# Editing an antibody Fv against a Peptoniphilus 8-oxo-dGTP diphosphatase

Target, 8-oxo-dGTP diphosphatase from Peptoniphilus (possibly a single domain): MKKIKVVAAVIRAENKFFIAKRGYGEFKGFWEFPGGKVEALESDEEALKREIREELEIEVEVCEMLCKIEHNYENFSVDLSVYMARILKGNIILKEHMDSSWITIDEIDKFEFLAGNVKVIEELKSKFIV

Starting antibody Fv: VH: EVQLQQSGPELVQPGASVKISCKTSGYTFDDSYIHWVKQSHGKSLEWIGGIMVEYEYTSYKQSFKDKATLTVDKSSSTAYMELNSLTSEDSAVYYCATAAFEYWGQGTLVTVSA VL: DILLTQSPAILSVSPGERVSFSCRASQSVFDFLHWFQQRINGSPRLLIEYATSLMSGIPSRFSGSGSGTDFTLTINSVESEDIADYYCQQKGEFTATFGSGTKLEIK

Backbone model:
């Protein structure tokens, strides 16, 4: 029915990946890779840079696509495009999230993620062999 | 101030249906989630289901999938729960609540009598 | 499905006493455990979210602890207005479960 295009960034520093804990709404308390909806006339890269700036107050380089995932719900579907990213400048300030962490692949199972991020985690495990 | 105002008590016969309303104010309804909870007299709280208002996406506890239907009217900022095929076991107080159960309605008593 | 077991079913204490409510989950729920108060003829009221976070406007005599499967709600010094039923709740992404409840009585 309704299709929503969403982008997310796996921000990497050395062997660690940035995750953040949602701070409001029904999904408060769940961990995620930051990102958001792609607006009209935006590229994926433009959307990611805008969302990361809004949420974390940093500038990132959008690197290679990690994966693309389609989630189908009864009333709508979500196309999630996930990119590797790295910090170009700034220090992370949480504008909307209630917590954050830099984690290794070995630490991922310590965190409760939104269901839509499970496939991202599987892809990370596959590509960054533990 | 966030408020949830539920419709008044219902006295109904077995086999009938009832539709309970939950009118919200004091926040942005379209970005919200509404939960519904049952409480039979002297018993614990039982989650029925919830609805993500923006996409009208519903989730139900398995035991309520064939009993309850959740809907919304965005223009009036009102959520609804319809209970069908009522039996005496459906007699309870029914609550609506906002995302994360932060705010609750006053409850709606449904009494199913022979 | 996650089962929440609250014990005891009834707590009877004198004013000013410290009281603790137990909630045990059938599997780990991390810190996704919340506490509610329901006074007679009232709607449930969220006291504590995410095991330990006290909601705005809730008296500081209330506190929560635990993670994983074992959780505790504590009232440091019970007052007469605390007479109520107390429920733990686990909330998932599109699911929620309440415990059986513990009734607090004041002698």
């Amino acid at each position: 029915m309704k299709k929503i295009k969403v982008v997310a960034a796996v921000i990497r520093a050395e062997n660690k990946f940035f995750i953040a804990k949602r701070g409001y709404g029904e999904f408060k308390g769940f961990w995620e890779f930051p990102g958001g909806k792609v607006e009209a006339l935006e590229s994926d890269e433009e959307a990611l840079k805008r969302e990361i700036r809004e949420e974390l107050e940093i500038e990132v380089e959008v690197c290679e696509m990690l994966c693309k995932i389609e989630h189908n719900y009864e009333n709508f579907s979500v196309d999630l495009s996930v990119y590797m990213a790295r910090i170009l400048k700034g220090n992370i300030i949480l504008k909307e999230h209630m917590d954050s962490s830099w984690i290794t692949i070995d630490e991922i199972d310590k965190f409760e993620f939104l269901a839509g991020n499970v496939k991202v985690i599987e892809e990370l495990k596959s590509k960054f062999i533990v | 101030e966030v408020q949830l105002q539920q419709s008044g008590p219902e006295l109904v016969q077995p086999g009938a249906s009832v539709k309970i309303s939950c009118k919200t104010s004091g926040y942005t309804f379209d970005d919200s989630y509404i939960h519904w909870v049952k409480q039979s007299h002297g018993k614990s709280l039982e989650w029925i289901g919830g609805i993500m208002v923006e996409y009208e996406y519903t989730s139900y506890k398995q035991s309520f999938k064939d009993k309850a239907t959740l809907t919304v009217d965005k223009s009036s900022s009102t959520a609804y729960m319809e209970l069908n095929s009522l039996t005496s076991e459906d007699s309870a107080v029914y609550y609506c609540a906002t995302a994360a159960f932060e705010y609750w309605g006053q409850g709606t008593l449904v009494t199913v009598s022979a | 499905d996650i089962l929440l077991t609250q014990s005891p079913a009834i707590l009877s204490v004198s004013p000013g006493e410290r009281v603790s409510f137990s909630c045990r989950a059938s599997q780990s729920v991390f810190d996704f455990l919340h506490w509610f108060q329901q006074r007679i003829n009232g709607s449930p009221r969220l006291l504590i979210e995410y095991a330990t976070s006290l909601m705005s406007g809730i008296p500081s005599r209330f506190s929560g602890s635990g993670s994983g499967t074992d959780f505790t709600l504590t009232i440091n010094s019970v007052e007469s207005e605390d007479i109520a039923d107390y429920y733990c709740q686990q909330k998932g992404e599109f699911t929620a479960t309440f415990g059986s409840g513990t009734k607090l009585e004041i002698k």

Binder residues are marked HC (heavy chain) or LC (light chain), and unmarked residues belong to the target. Numbering runs sequentially along each chain, without an antibody scheme. Every structure, gain, loss and tie described here was computed rather than measured.

The site centred on the target's stretch from Gly25 to Phe30. Glu26 was surrounded by HC Tyr33, HC His35, HC Ala99, HC Ala100 and LC Lys91, while Phe27 met HC Met52, LC Glu93 and LC Phe94. On one flank, CDR-H2 reached Lys2, Ile4, Lys37, Tyr73, Asn75 and Phe76. On the other, the light chain reached Lys21, Glu112, Leu114 and Ala115. Each step was compared with the baseline, the best design up to that point.

Step 1. If LC Lys91Tyr were made, binding would probably be compromised. The CDR-L3 lysine had formed a salt bridge with Glu26 and a hydrogen bond to its backbone, whereas tyrosine only grazed Glu26 and Lys28. HC Ala100 also lost its backbone bond to Glu26. A neutral ring apparently could not replace the charge pair, even with a new contact between LC Tyr50 and Met98. The edit was dropped.

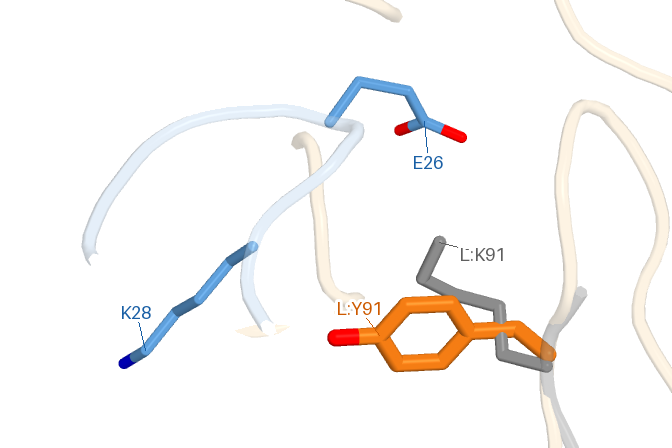
LC Lys91Tyr beside Glu26 and Lys28, with the old side chain gray, the new one orange and target residues blue. Only one of the repeated predictions is pictured each time, with dashes for its possible hydrogen bonds; the description keeps to bonds found in a majority of the models.

Step 2. Following LC Tyr50Trp, predicted binding was essentially unaltered. In CDR-L2, tryptophan kept the packing on Lys28 and Gly29 and added Met98, but gave up tyrosine's hydrogen bond to the Lys28 backbone. The gain and loss may have cancelled, and tyrosine stayed.

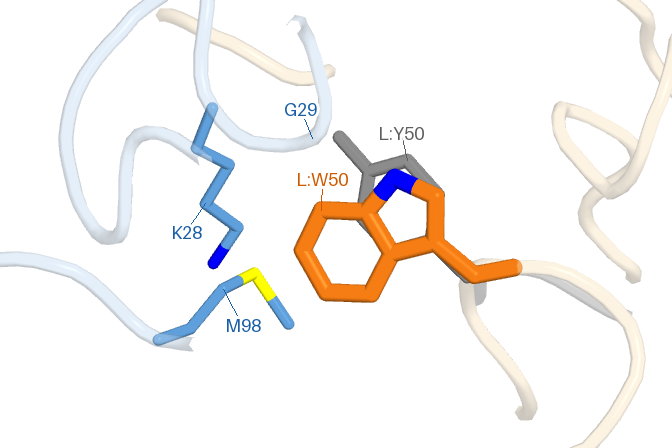
LC Tyr50Trp with Lys28, Gly29 and Met98.

Step 3. HC Ala100Asn together with LC Phe32Leu was predicted to make binding stronger. In CDR-H3, asparagine kept the backbone bond to Glu26, packed against that residue and added a hydrogen bond to the Gly25 backbone, although HC Ala99 lost touch with Gly25. In CDR-L1, leucine covered Gly29, Phe30 and Glu112, as phenylalanine had. A small amide is well suited to exposed backbone, but neither edit was tested alone, so the credit could not be divided. Both entered the baseline.

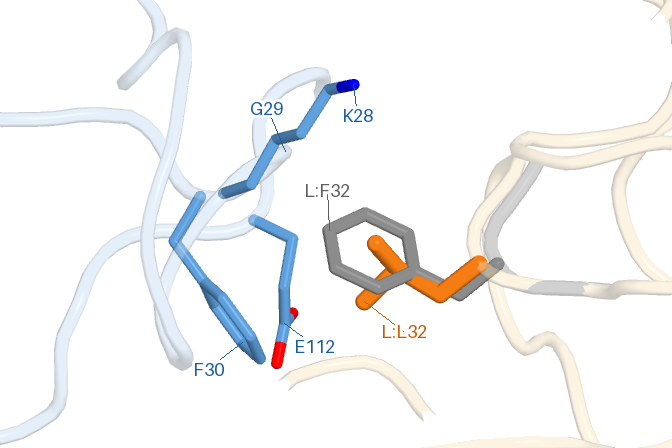
LC Phe32Leu with Lys28, Gly29, Phe30 and Glu112.

Step 4. HC Asn100Trp was tried, and modelled binding dropped sharply. The hydrogen bonds to Gly25 and Glu26 disappeared, and tryptophan rested on Lys28 instead. New packing of HC Tyr57 on Asn75 and LC Phe94 on Tyr73 did not compensate. The ring was probably too bulky to sit where the amide had, and asparagine was retained.

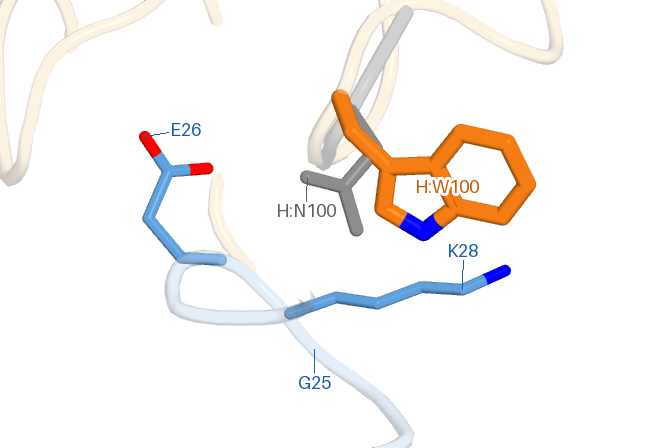
HC Asn100Trp with Gly25, Glu26 and Lys28.

Step 5. Should LC Phe30Val be adopted, the target would be expected to be held about equally tightly. The baseline's CDR-L1 phenylalanine lay against Lys110, Phe111 and Glu112, while valine merely brushed Glu112. That packing therefore seemed to contribute little, an example of a visible contact that need not matter. The baseline was unchanged.

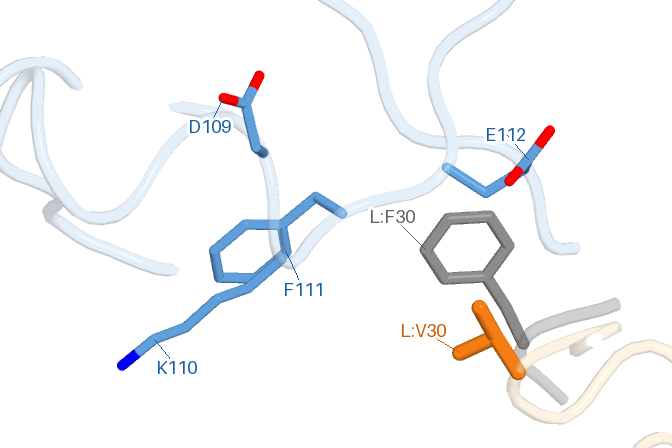
LC Phe30Val near Asp109, Lys110, Phe111 and Glu112.

Step 6. If LC Tyr50Asn were made, binding would probably be improved. Tyrosine had bonded to the Lys28 backbone and packed on Lys28, Gly29 and Met98, all of which asparagine touched only lightly. The framework residue LC Glu49 now packed against Lys28, its salt-bridge partner, while LC Lys91 lost its packing on Glu26 but kept its polar bonds. Removing the ring may have let Lys28 settle against LC Glu49, though the contacts did not fully explain the gain. The edit was carried forward.

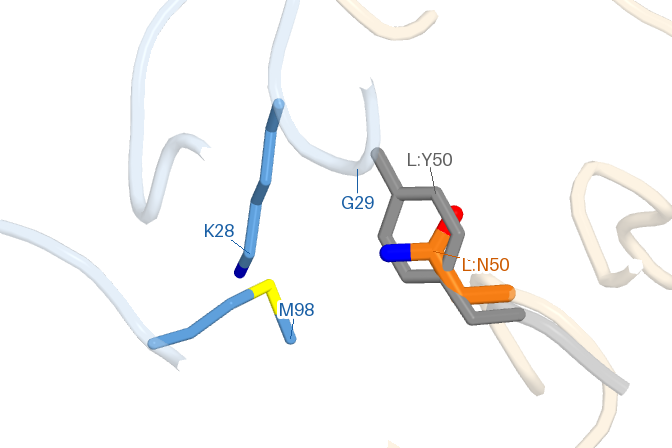
LC Tyr50Asn with Lys28, Gly29 and Met98.

Step 7. Following LC Lys91Arg, predicted binding was greatly reduced. No reliable bound arrangement emerged, so the fate of the salt bridge and hydrogen bond to Glu26 could not be read. Since arginine preserves the charge and tyrosine had also fared worse, the position probably needed lysine's slim shape as well as its charge. Lysine stayed.

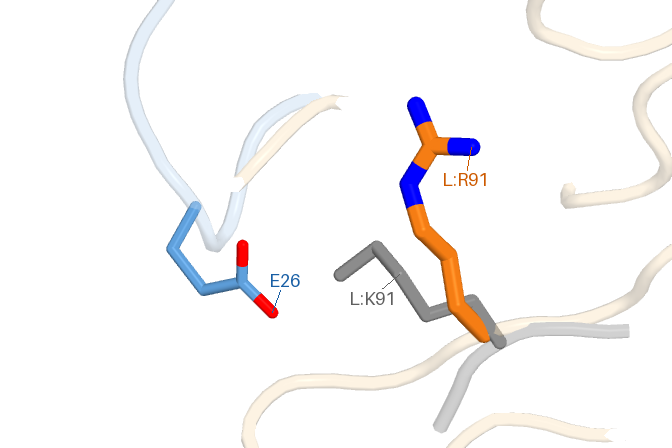
LC Lys91Arg near Glu26, with the variant laid onto the baseline's pose.

Step 8. Combining HC Tyr33Val and LC Leu32Tyr was predicted to make binding weaker. Valine in CDR-H1 still packed on Glu26, and the new tyrosine kept Gly29 and Phe30 but lost Glu112. The hydrogen bonds from HC Glu56 to Asn75 and from HC Asn100 to Gly25 vanished. LC Phe94 moved from Phe27 to Glu26, and LC Glu93 gained contact with Phe30. Such scattered changes suggested a shift across the interface that could not be assigned to either edit. Neither was kept.

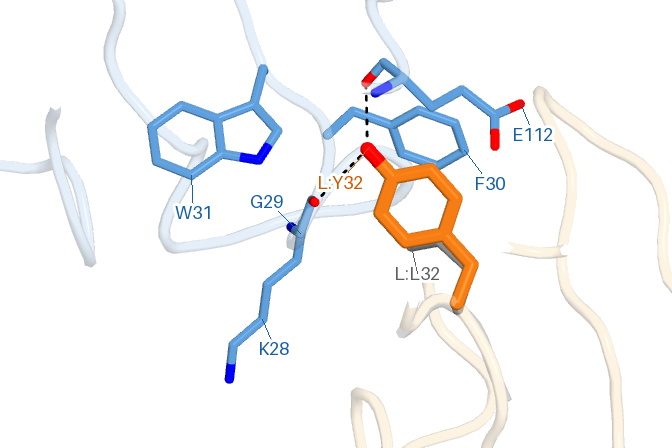
LC Leu32Tyr with Lys28, Gly29, Phe30, Trp31 and Glu112.

Step 9. LC Asp31Ser was tried, and modelled binding fell. The CDR-L1 aspartate had formed a salt bridge with Lys21, but serine made no lasting contact, and the antibody adopted a different pose. The charge pair probably helped to fix its orientation, and aspartate was retained.

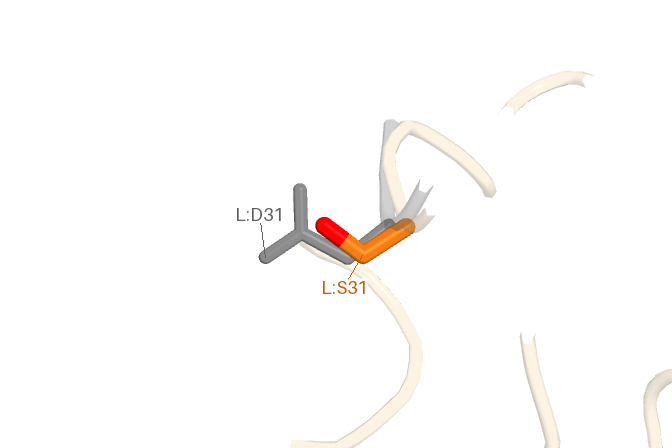
LC Asp31Ser, with the old binder laid onto the new pose and no target residue close enough to draw.

Step 10. Should HC Glu54Arg and LC Glu93Lys be adopted, the target would be expected to be held far more weakly. HC Glu54 had paired with Lys2 and Lys37, while LC Glu93 had packed on Phe27 and Leu114 and bonded to the Ala115 backbone. The variant could not be placed with confidence. Arginine facing lysines would plausibly be repelled, but either charge reversal could have been responsible. Both were discarded.

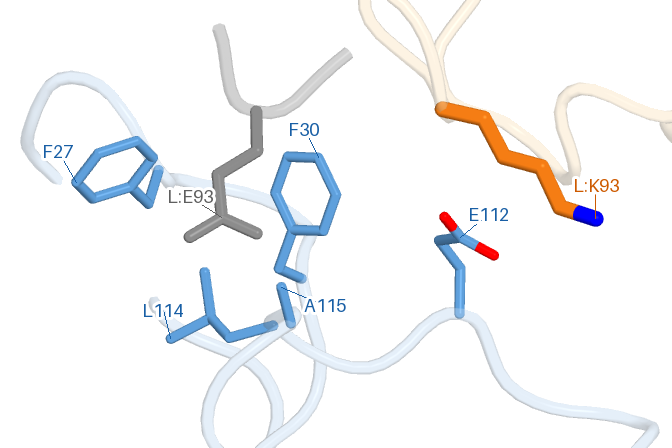
LC Glu93Lys near Phe27, Phe30, Glu112, Leu114 and Ala115, with the variant laid onto the baseline's pose.

Step 11. If HC Thr58Ser were made, binding would probably be about the same. Neither side chain at this CDR-H2 position made sustained contact with the target, so losing a methyl group presumably mattered little. LC Lys91 regained its packing on Glu26 without evident benefit, and threonine stayed.

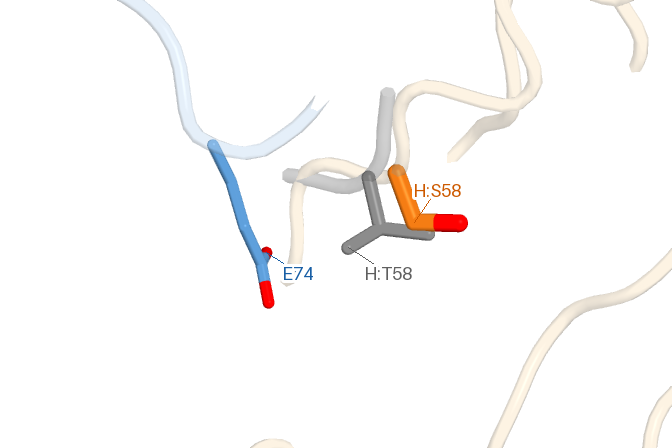
HC Thr58Ser near Glu74.

Step 12. Following LC Asn50Asp, predicted binding was much reduced. Asparagine had only skimmed Lys28, Gly29 and Met98, yet its acidic counterpart left no dependable pose. Nearby Lys28 might have seemed inviting, but LC Glu49 already paired with it. Because tyrosine, tryptophan and asparagine had all been accommodated, the likely problem was another negative charge beside that glutamate. The edit was dropped.

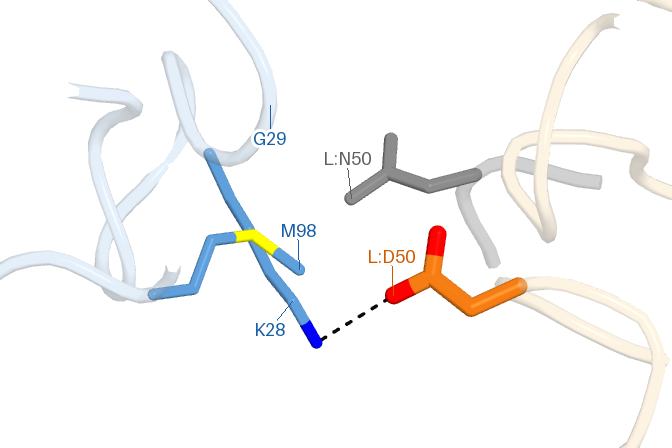
LC Asn50Asp with Lys28, Gly29 and Met98.

Step 13. LC Phe94Leu was predicted to make binding far weaker. The CDR-L3 phenylalanine had packed on Phe27, and with leucine the complex was too uncertain to interpret. Hydrophobicity alone was apparently insufficient, perhaps because a flat ring fitted Phe27 better or supported the antibody loop. Phenylalanine stayed.

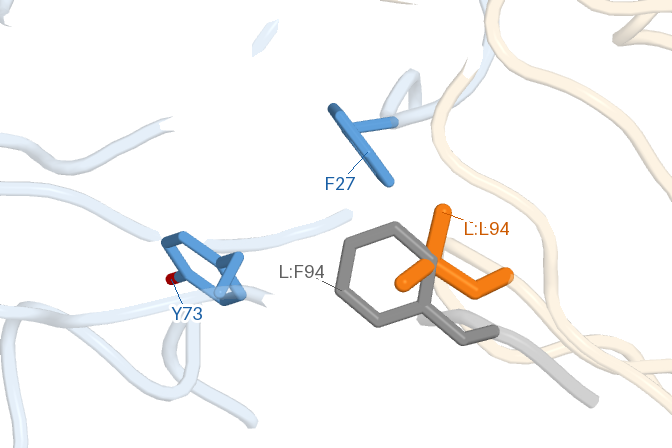
LC Phe94Leu near Phe27 and Tyr73, with the variant laid onto the baseline's pose.

Step 14. HC Thr58Ile was tried with LC Phe30Trp, and modelled binding dropped steeply. The threonine had made no steady contact, and the phenylalanine had lain on Lys110, Phe111 and Glu112. No trustworthy pose remained to explain the loss. Both positions had tolerated smaller residues, so added bulk at either was a possible cause. Neither edit was kept.

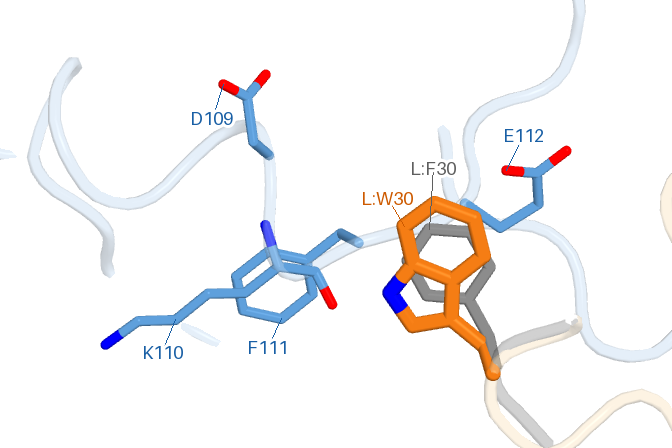
LC Phe30Trp near Asp109, Lys110, Phe111 and Glu112, with the variant laid onto the baseline's pose.

Step 15. Should HC Ala99His and LC Phe30Lys be adopted, the predicted hold on the target would be far looser. Alanine had packed on Glu26 and phenylalanine on Lys110 through Glu112, but the variant found no convincing placement. Histidine may have crowded Glu26, or lysine may have been unwelcome beside Lys110. The effects could not be separated, and both edits were discarded.

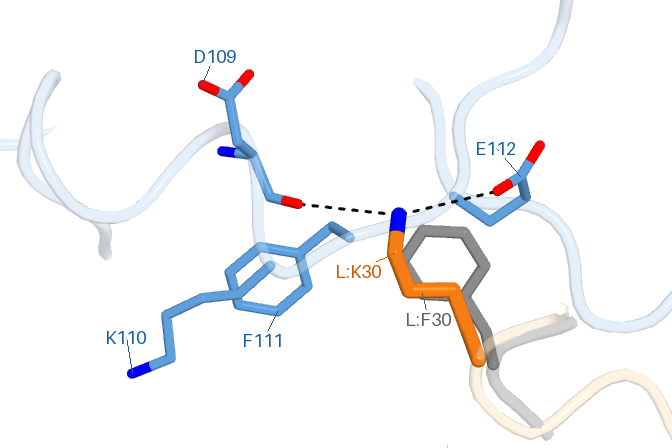
LC Phe30Lys near Asp109, Lys110, Phe111 and Glu112.

Step 16. If HC Tyr55His and HC Asn100Ser were made, binding would probably be compromised. In CDR-H2, histidine kept tyrosine's packing on Lys2, Ile4 and Phe76, while losing the hydrogen bond to Lys37 and gaining a backbone bond to Asn75. Serine lost asparagine's contacts with Gly25 and Glu26, and LC Lys91 lost its salt bridge and hydrogen bond to Glu26. The weakened grip on that loop was a plausible cause, although the edits were not separated. Neither was kept.

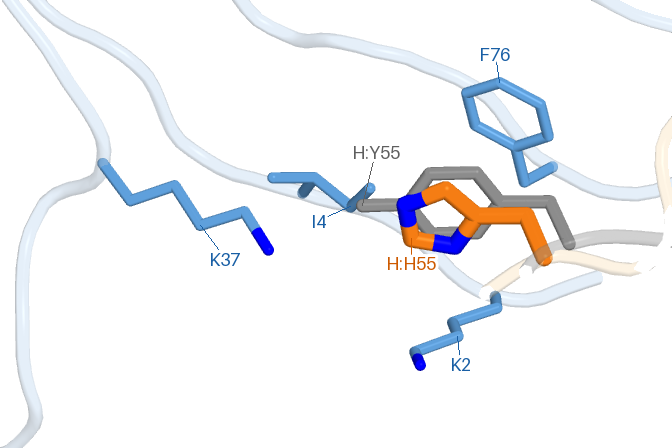
HC Tyr55His with Lys2, Ile4, Lys37 and Phe76.

The best design was the baseline from step 6, carrying HC Ala100Asn, LC Phe32Leu and LC Tyr50Asn. It was predicted to bind better than the start, with moderate confidence in the modelled interface.

Final sequence: VH: EVQLQQSGPELVQPGASVKISCKTSGYTFDDSYIHWVKQSHGKSLEWIGGIMVEYEYTSYKQSFKDKATLTVDKSSSTAYMELNSLTSEDSAVYYCATANFEYWGQGTLVTVSA VL: DILLTQSPAILSVSPGERVSFSCRASQSVFDLLHWFQQRINGSPRLLIENATSLMSGIPSRFSGSGSGTDFTLTINSVESEDIADYYCQQKGEFTATFGSGTKLEIK

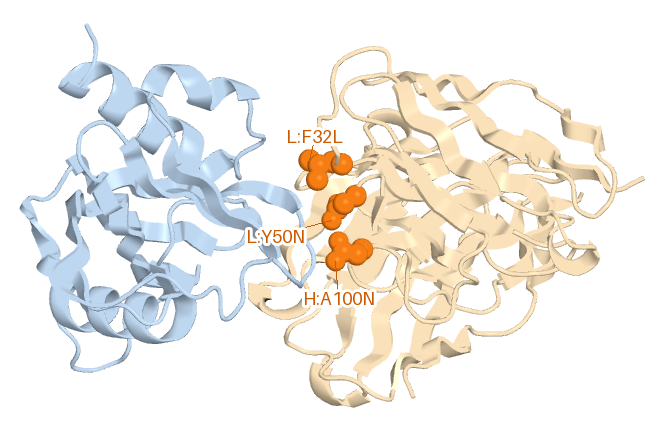
The whole final complex, with the target pale blue, the binder pale orange and side chains that differ from the start as orange spheres.

For this target, the predictions favored a close polar fit around Gly25 and Glu26, with lysine at LC 91 and asparagine at HC 100, accompanied by HC Tyr33 and HC His35. They favored an aromatic ring at LC 94 against Phe27, aspartate at LC 31 opposite Lys21, and a small neutral amide at LC 50, beside the pairing of LC Glu49 with Lys28. Glutamates at HC 54 and LC 93, leucine at LC 32 and tyrosine at HC 55 were also preferred, though only on evidence from paired edits. LC 30 and HC 58 accepted smaller side chains without benefit. The changes to avoid were bulkier residues at LC 91 or HC 100, a negative charge at LC 50, leucine at LC 94, and the removal of acids facing the target's lysines.